Mutations in a nanobody directed at a UspA domain-containing protein

The target is a protein containing a UspA (universal stress protein A) domain, and the sequence used may be only one domain of it. The site is a patch of strand and helix bordered by loops, and the binder is a nanobody that reaches it through its CDR2 and CDR3 loops. All structures and binding changes described here are computational predictions, not experimental observations.

Target sequence: MVFADVLSLVMFREILVPTDGSEGARRGVEHALDIGEKYGARIHTLYVVDEGVYATPALSGGELFLEELQDSGEIACEEIVSAAVDRGLDAVSHCVRGTPHREIVDYADEHDIDLIVIGKHGVAGHRHQHLGSCTDRVVRMAGVPVLPV

Starting nanobody sequence: QVQLQESGGGLVQAGESLRLSCAASGGTSSINAMGWFRQAPGKEREFVASILVIPGLPYAMDFVKGRFTISRDNSKNTLYLQMNSLKPEDTAVYYCAAALLPVLTDDEDLYDYWGQGTQVTVSS

The predicted pose of the binder on its target:
């Protein structure tokens, strides 16, 4: 009898939590781990070094700065992997360079992600919970469920 | 084209329960998420809870956790909000909303369809 196994296979199995080290990304991690623990899902953490912010003309110091950002992203991802392992979850990490929303959507498609948990930006003052531009694009482009937190 | 109709509101005493229903009709196969919002007199509309149509993953605000439960009956295309341990501050018009995108969000702008609302009044 495999009824329980079949139900488990149709629920969330692969959860992507993109991170940039921000408070929104930390809330995303907390939610992703909670959901992952409930469904026994594998956690994918992805850090995207935004090349568009550091664009041309090419500066010799620009490549060293991108390497430092990538090193920091790898550390942030490793912390998330450690937190997932502490909860008994399987986890993998990736750090890539590119355009954040494009890399997130491409990763989700390439790795059969079932759910994206992603931080949203708050807005100044009393304006309510509008999504940041990256998150809004991910919600509209991903083709899979998204939980912005 | 999609139409949402709330029901189940009314006047209750503090500590009592109500269950709100929201029936969806027309083009409903395009709906991927649904939610509840509420608006108290003189206040801005606020998010209460949402749920993905498949597989029914819920998301709710902290102030209602443990008291309110969102659920959906896929066979009837009906969204529910079970509200327990009601307090006077829960008094509001409750709105059902539906989204074409599969997104669990408190952002009103991402919901494409809205019901007319149902009044819930909790007296002390």
């Amino acid at each position: 009898m495999v009824f329980a196994d079949v139900l488990s296979l149709v629920m969330f199995r692969e959860i992507l939590v993109p991170t940039d080290g921000s408070e929104g990304a930390r809330r995303g991690v907390e939610h992703a781990l909670d959901i992952g623990e409930k469904y026994g899902a594998r956690i994918h953490t992805l850090y995207v070094v935004d090349e568009g912010v550091y664009a041309t003309p090419a500066l010799s110091g620009g490549e060293l700065f991108l390497e430092e950002l990538q090193d920091s992203g790898e550390i942030a991802c490793e912390e998330i992997v450690s937190a997932a392992v502490d909860r008994g979850l399987d986890a993998v990490s990736h750090c890539v360079r590119g355009t954040p929303h494009r890399e997130i959507v491409d990763y989700a498609d390439e790795h059969d992600i079932d759910l994206i948990v992603i931080g949203k930006h708050g807005v100044a003052g009393h304006r309510h919970q509008h999504l940041g531009s990256c998150t809004d694009r991910v919600v509209r482009m991903a083709g899979v469920p998204v939980l912005p937190v | 084209q999609v139409q949402l109709q709330e029901s189940g509101g009314g006047l209750v005493q503090a500590g009592e329960s109500l269950r709100l229903s929201c029936a969806a009709s027309g083009g409903t196969s395009s709906i991927n998420a649904m939610g509840w919002f509420r608006q108290a007199p003189g206040k801005e509309r606020e998010f209460v809870a949402s749920i993905l149509v498949i597989p029914g993953l819920p998301y709710a605000m902290d102030f209602v956790k443990g008291r309110f439960t969102i659920s959906r009956d896929n066979s009837k295309n009906t969204l529910y909000l079970q509200m327990n341990s009601l307090k006077p501050e829960d008094t509001a018009v409750y709105y059902c909303a539906a989204a074409l995108l599969p997104v669990l969000t408190d952002d009103e702008d991402l919901y494409d369809y809205w019901g007319q609302g149902t009044q819930v009044t909790v007296s002390s």

Numbering is sequential along each chain and follows no antibody scheme. In the starting model, CDR3 residues Pro102 and Leu104 form main-chain hydrogen bonds with Val146 in a target strand. Nanobody Leu101 and Val103 lie against a neighbouring target helix, and Asp106 forms a salt bridge with target Lys120. CDR2 contributes nonpolar contacts with target Met11, Phe12, Pro145 and Leu147. Every mutation is in the nanobody, and each design is compared with its parent, the best design up to that point.

The first design changes leucine 57 to glutamine in CDR2, and valine 103 to phenylalanine, leucine 104 to phenylalanine and leucine 110 to glutamine in CDR3. With these mutations, affinity will probably fall sharply. In the parent, Leu57 rests on target Phe12, Val103 on Val139 and Pro148, and Leu104 on Leu147, while Leu110 only grazes the surface. The variant has no reliably modelled binding position. Two aromatic rings may crowd the target strand, but no single mutation can be blamed, and none is kept.

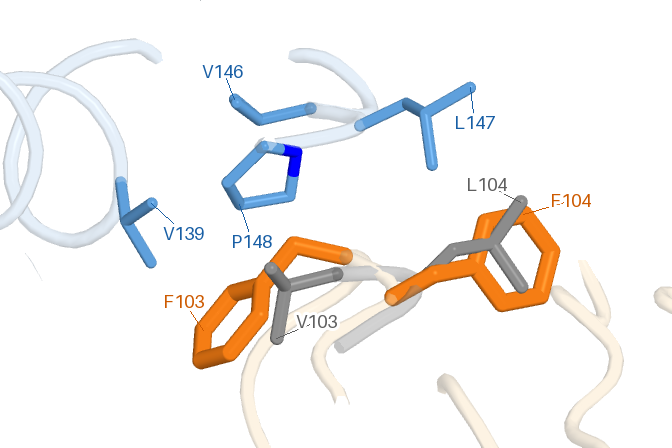
Leucine 104 and valine 103 to phenylalanine, laid onto the parent's pose near target Val139, Val146, Leu147 and Pro148, with old side chains gray, new ones orange and target residues blue. Throughout, dashed lines are the polar contacts of just the one model drawn; the text follows the consensus of the predictions, so the two can differ.

The next design changes aspartate 107 to tyrosine in CDR3, and predicted engagement of the target intensifies. The aspartate only skims the target loop from Gln129 to Leu131. Tyrosine lies against those residues as well as Lys120 and His128, and hydrogen-bonds to the His128 main chain. Its broad ring presumably covers surface that the short carboxylate cannot reach. This design becomes the parent.

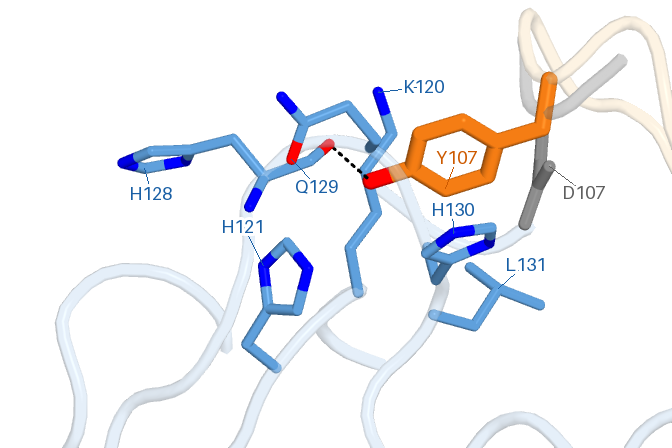
Aspartate 107 to tyrosine, with target Lys120, His121 and His128 to Leu131.

With leucine 110 changed to tyrosine, also in CDR3, the modelled bond with the target is stronger than in the parent. Leucine touches only target Leu131. Tyrosine keeps that contact, extends to His130, and hydrogen-bonds to His130, Asp136 and the Leu131 main chain. A ring tipped with a hydroxyl appears to suit this mix of nonpolar and polar partners. Nanobody Tyr107 meanwhile exchanges its contacts with target His128 for one with His121. The mutation is carried forward.

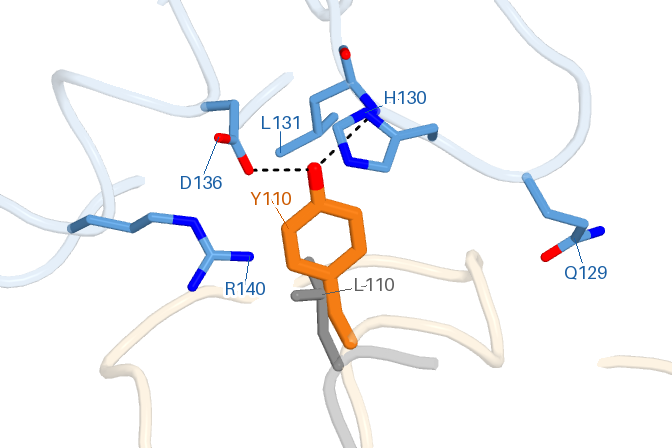
Leucine 110 to tyrosine, with target Gln129, His130, Leu131, Asp136 and Arg140.

Changing glycine 56 to arginine in CDR2 leaves the predicted grip about as tight as before. Neither residue makes a lasting contact with the target, so the added charge seems to find no partner. Elsewhere, nanobody Leu57 gains contact with target Tyr39, and Tyr110 no longer rests against His130. The parent is retained.

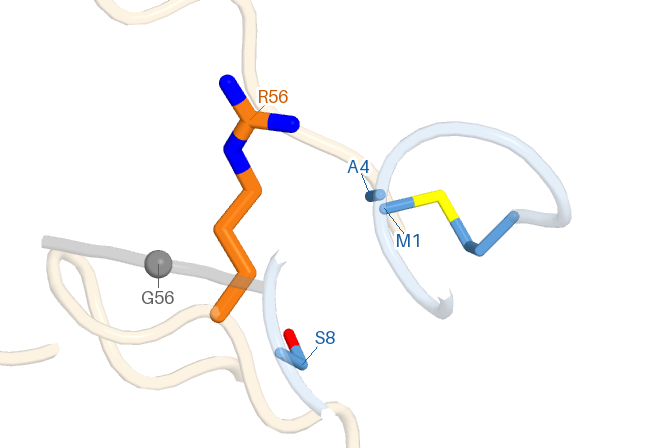
Glycine 56 to arginine, with the parent laid onto the new pose and target Met1, Ala4 and Ser8 drawn.

When aspartate 106 is changed to leucine in CDR3, affinity is expected to drop steeply. Leucine is similar in size but uncharged, and cannot form the salt bridge with target Lys120. The variant cannot be placed on the target with confidence. Since this is the only mutation, the charge pair is probably an important anchor, and Asp106 stays.

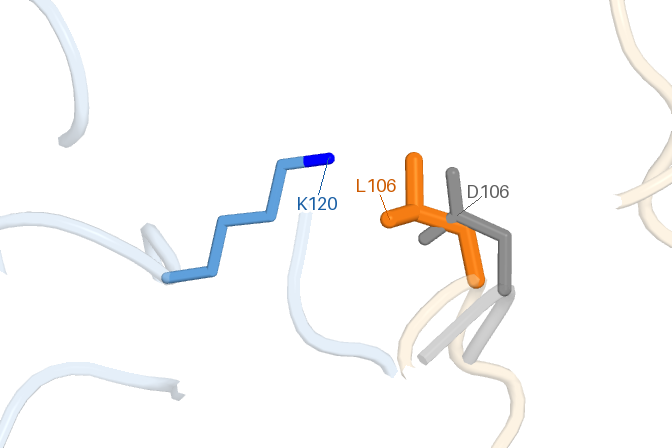
Aspartate 106 to leucine, with target Lys120.

Another design combines leucine 52 to isoleucine and leucine 57 to valine in CDR2 with proline 102 to tyrosine and tyrosine 107 to tryptophan in CDR3. Its computed engagement wanes greatly. In the parent, Leu52 and Pro102 both lie on target Pro145, Leu57 brushes Phe12 and Tyr39, and Tyr107 spans Lys120, His121 and the Gln129 to Leu131 loop. No dependable pose emerges for the variant. The larger rings may fit poorly, but their effects cannot be separated from those of the CDR2 mutations. All are discarded.

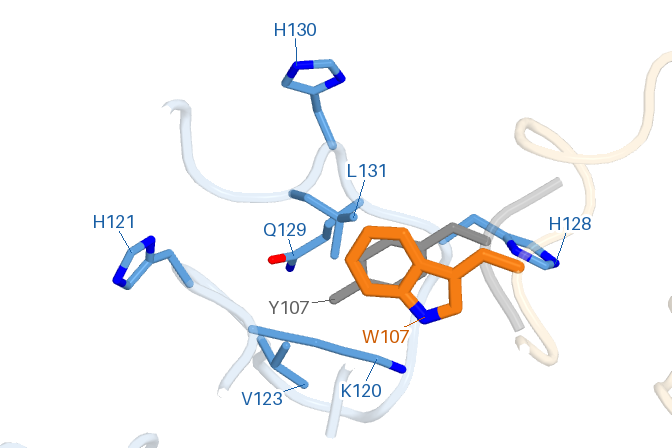
Tyrosine 107 to tryptophan, with target Lys120, His121, Val123 and His128 to Leu131.

In the valine 103 to alanine variant, the predicted bond is much weaker than in the parent. Valine bridges Val139 in the target helix and Pro148 in the strand, whereas alanine reaches only Val139. Further along CDR3, Tyr107 loses target His121 and Tyr110 loses His130. The branched side chain therefore seems both to fill a nonpolar recess and to steady the loop, and it is retained.

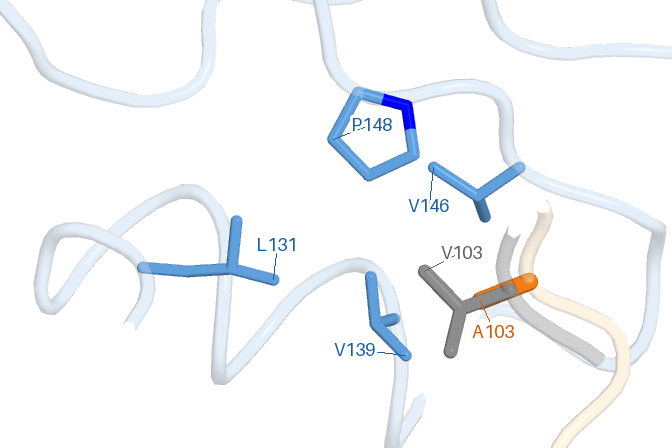
Valine 103 to alanine, with target Leu131, Val139, Val146 and Pro148.

Returning tyrosine 107 to aspartate gives a looser modelled grip. The broad contact with the target loops shrinks to a light touch on His130 and Leu131. Nanobody Tyr110 picks up target Val139 but loses its hydrogen bonds to His130 and the Leu131 main chain, suggesting that Tyr107 helps to position it. The parent is unchanged.

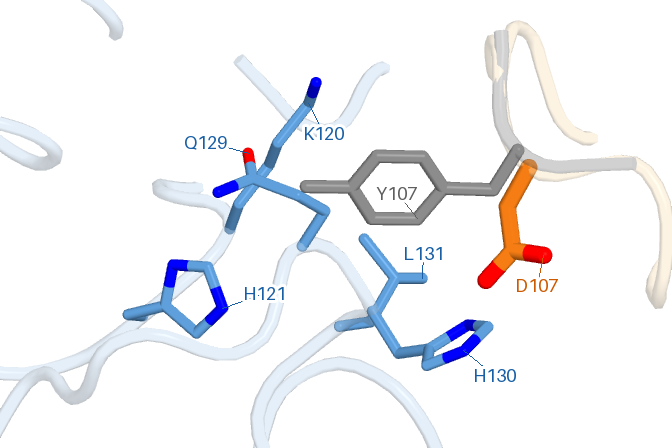
Tyrosine 107 to aspartate, with target Lys120, His121 and Gln129 to Leu131.

With tyrosine 107 changed to alanine, affinity will probably decrease. Alanine hardly reaches target Gln129 and makes none of the ring's other contacts, while Tyr110 shifts as it does in the aspartate variant. Because a neutral residue also falls short, the missing ring is a likelier explanation than an unfavourable charge. Tyrosine is kept.

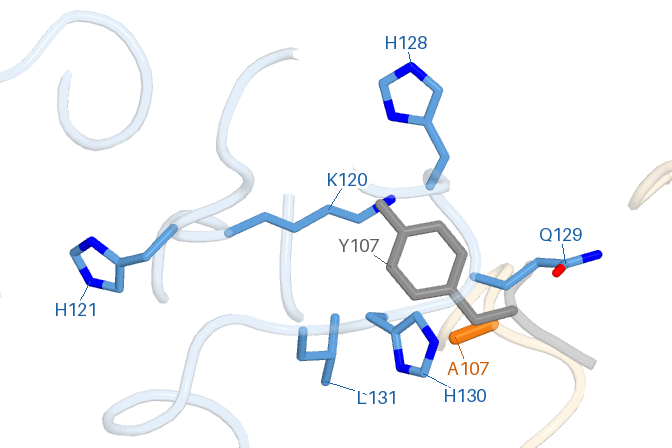
Tyrosine 107 to alanine, with target Lys120, His121 and His128 to Leu131.

Changing proline 102 to isoleucine in CDR3 increases predicted engagement. Both residues lie on target Pro145 and keep the main-chain hydrogen bond with Val146, but isoleucine also covers Gly143 and Val144. This wider nonpolar contact with the loop leading into the strand plausibly accounts for the gain, even though nanobody Tyr110 loses its hydrogen bond to target His130. The design becomes the new parent.

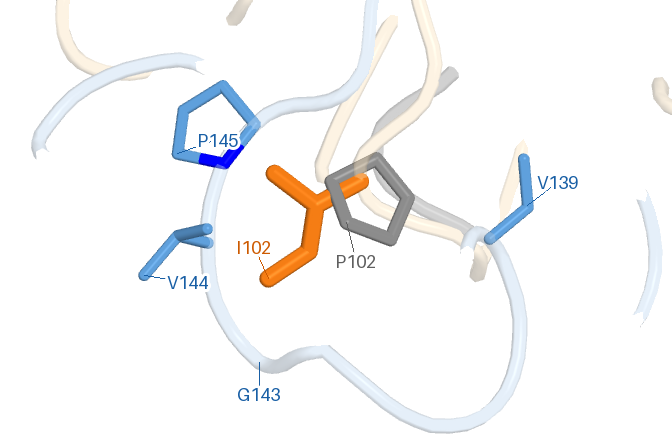
Proline 102 to isoleucine, with target Val139, Gly143, Val144 and Pro145.

In the tyrosine 107 to asparagine variant, the bond with the target is computed to be far weaker than in the parent. The ring had covered target Lys120 and Gln129 to Leu131, and without it the model finds no trustworthy arrangement of the complex. A short amide apparently cannot replace that surface, despite its capacity for hydrogen bonding. The mutation is dropped.

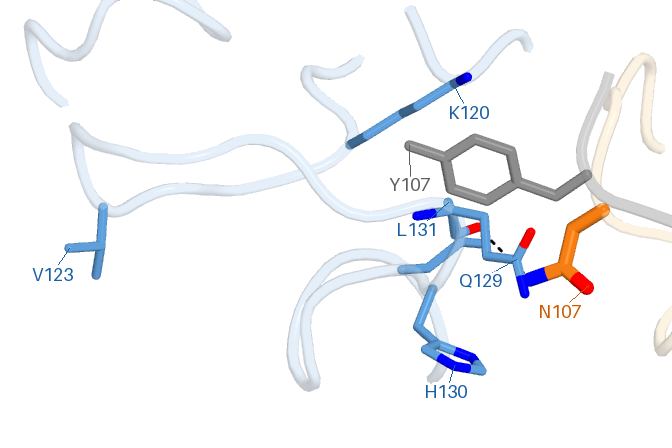
Tyrosine 107 to asparagine, with target Lys120, Val123 and Gln129 to Leu131.

A further design changes isoleucine 54 to lysine, proline 55 to valine and tyrosine 59 to leucine in CDR2, and glutamate 108 to arginine in CDR3. Its predicted grip is tighter than before. Positions 54 and 59 have no persistent target contact in either this design or its parent. Val55 keeps the proline's contact with target Phe12 but not Met11, and Arg108 forms the same backbone hydrogen bond to Gln129 as the glutamate. These contacts do not explain the improvement, and no one mutation can be credited. All four are carried forward.

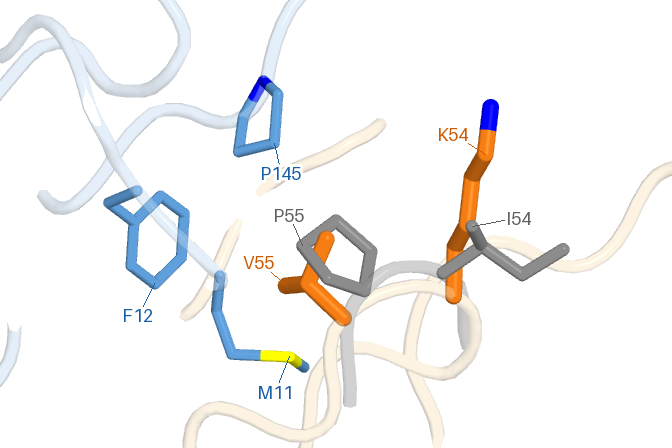
Proline 55 to valine and isoleucine 54 to lysine, with target Met11, Phe12 and Pro145.

If tyrosine 107 is changed to serine, affinity is expected to decline greatly. Serine hydrogen-bonds to the main chain of target Gln129 but gives up the ring's packing. Nanobody Arg108 loses its own bond to Gln129, and Tyr110 its bond to Leu131. New contacts of Thr105 with target Pro148 and of Tyr110 with Val139 do not appear to compensate. A hydroxyl without the ring seems insufficient, and the parent stands.

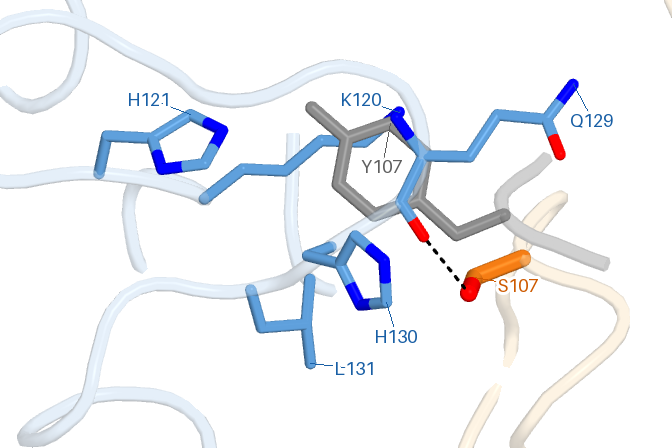
Tyrosine 107 to serine, with target Lys120, His121 and Gln129 to Leu131.

The next design changes leucine 57 to phenylalanine in CDR2, together with leucine 104 to asparagine, aspartate 106 to phenylalanine and tyrosine 110 to aspartate in CDR3. Modelled engagement falls off sharply, and the binding position is uncertain. In the parent, Leu57 contacts target Phe12 and Leu115, Leu104 lies on Leu147, Asp106 pairs with Lys120, and Tyr110 bonds to Leu131 and Asp136. The mutations remove the salt bridge and could bring a negative charge near target Asp136, although their individual costs are unknown. None is adopted.

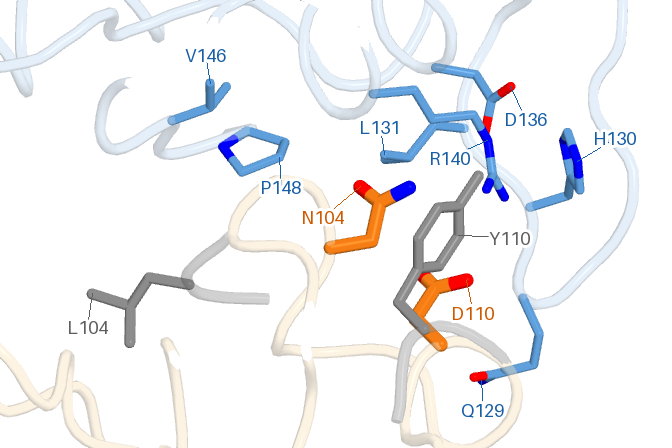
Tyrosine 110 to aspartate and leucine 104 to asparagine, laid onto the parent's pose near target Gln129 to Leu131, Asp136, Arg140, Val146 and Pro148.

In the valine 55 to phenylalanine variant, the predicted bond is about as strong as in the parent. The ring keeps this CDR2 position on target Phe12 and adds Val10 and Pro145, while nanobody Thr105 gains contact with Pro148. The extra contacts bring no clear benefit, which suggests that this part of the interface tolerates bulk without rewarding it. Valine remains.

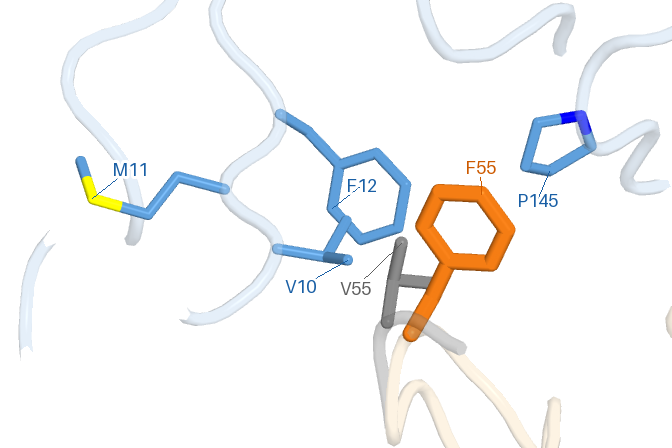
Valine 55 to phenylalanine, with target Val10, Met11, Phe12 and Pro145.

Changing isoleucine 102 to valine loosens the computed grip. Valine preserves the main-chain bond with target Val146 and the contacts with Val144 and Pro145, but, being one carbon shorter, no longer reaches Gly143. Proline also lacks that contact, so the reach of isoleucine is probably what this position favors. Ile102 is retained.

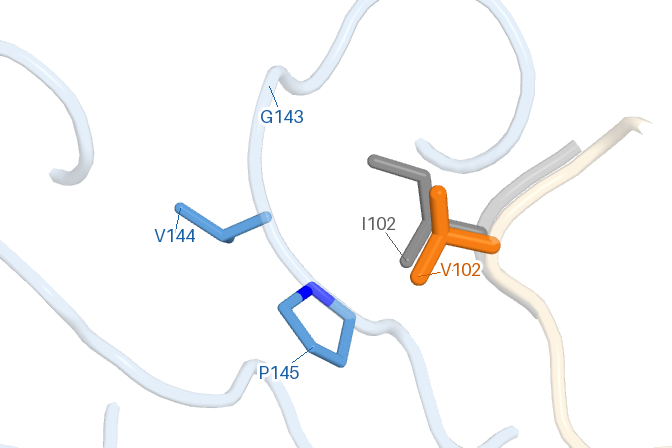
Isoleucine 102 to valine, with target Gly143, Val144 and Pro145.

With leucine 104 changed to histidine in CDR3, affinity will probably fall a long way. Leucine lies on target Leu147 while its main chain pairs with Val146, whereas the histidine variant yields no credible pose. A rigid, polar ring may sit poorly against the nonpolar strand and disturb that pairing. The mutation is not kept.

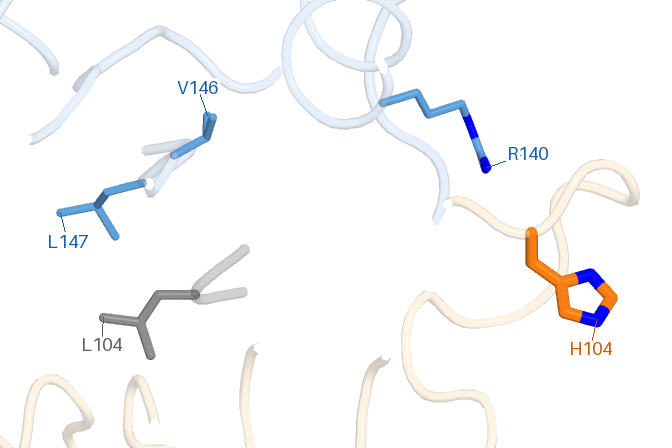
Leucine 104 to histidine, laid onto the parent's pose near target Arg140, Val146 and Leu147.

The best design overall carries Lys54, Val55 and Leu59 in CDR2, and Ile102, Tyr107, Arg108 and Tyr110 in CDR3. It is predicted to bind far better than the starting nanobody, and its interface is modelled with confidence.

Final nanobody sequence: QVQLQESGGGLVQAGESLRLSCAASGGTSSINAMGWFRQAPGKEREFVASILVKVGLPLAMDFVKGRFTISRDNSKNTLYLQMNSLKPEDTAVYYCAAALLIVLTDYRDYYDYWGQGTQVTVSS

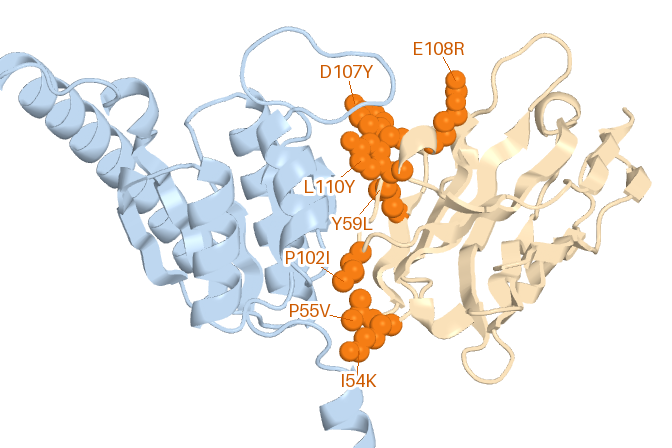
The final complex, with the target pale blue, the nanobody pale orange and side chains that differ from the start as orange spheres.

The predictions favor an interface carried mainly by CDR3, with the main chain at positions 102 and 104 paired to target Val146. The side chains here are best kept aliphatic: isoleucine at 102 to cover target Gly143 to Pro145, valine at 103 between Val139 and Pro148, and leucine at 104 against Leu147. Beyond this segment, the models favor aspartate at 106 opposite target Lys120, tyrosine at 107 across the Gln129 to Leu131 loop, and tyrosine at 110 to bond with Leu131 and Asp136. CDR2 supplies nonpolar contacts around target Phe12 and Pro145, but neither a larger residue at 55 nor arginine at 56 offers a predicted gain. The changes to avoid are shortening the side chain at 102 or 103, placing a polar ring at 104, removing the charge at 106, and replacing the ring at 107 with a small residue, whether polar or not.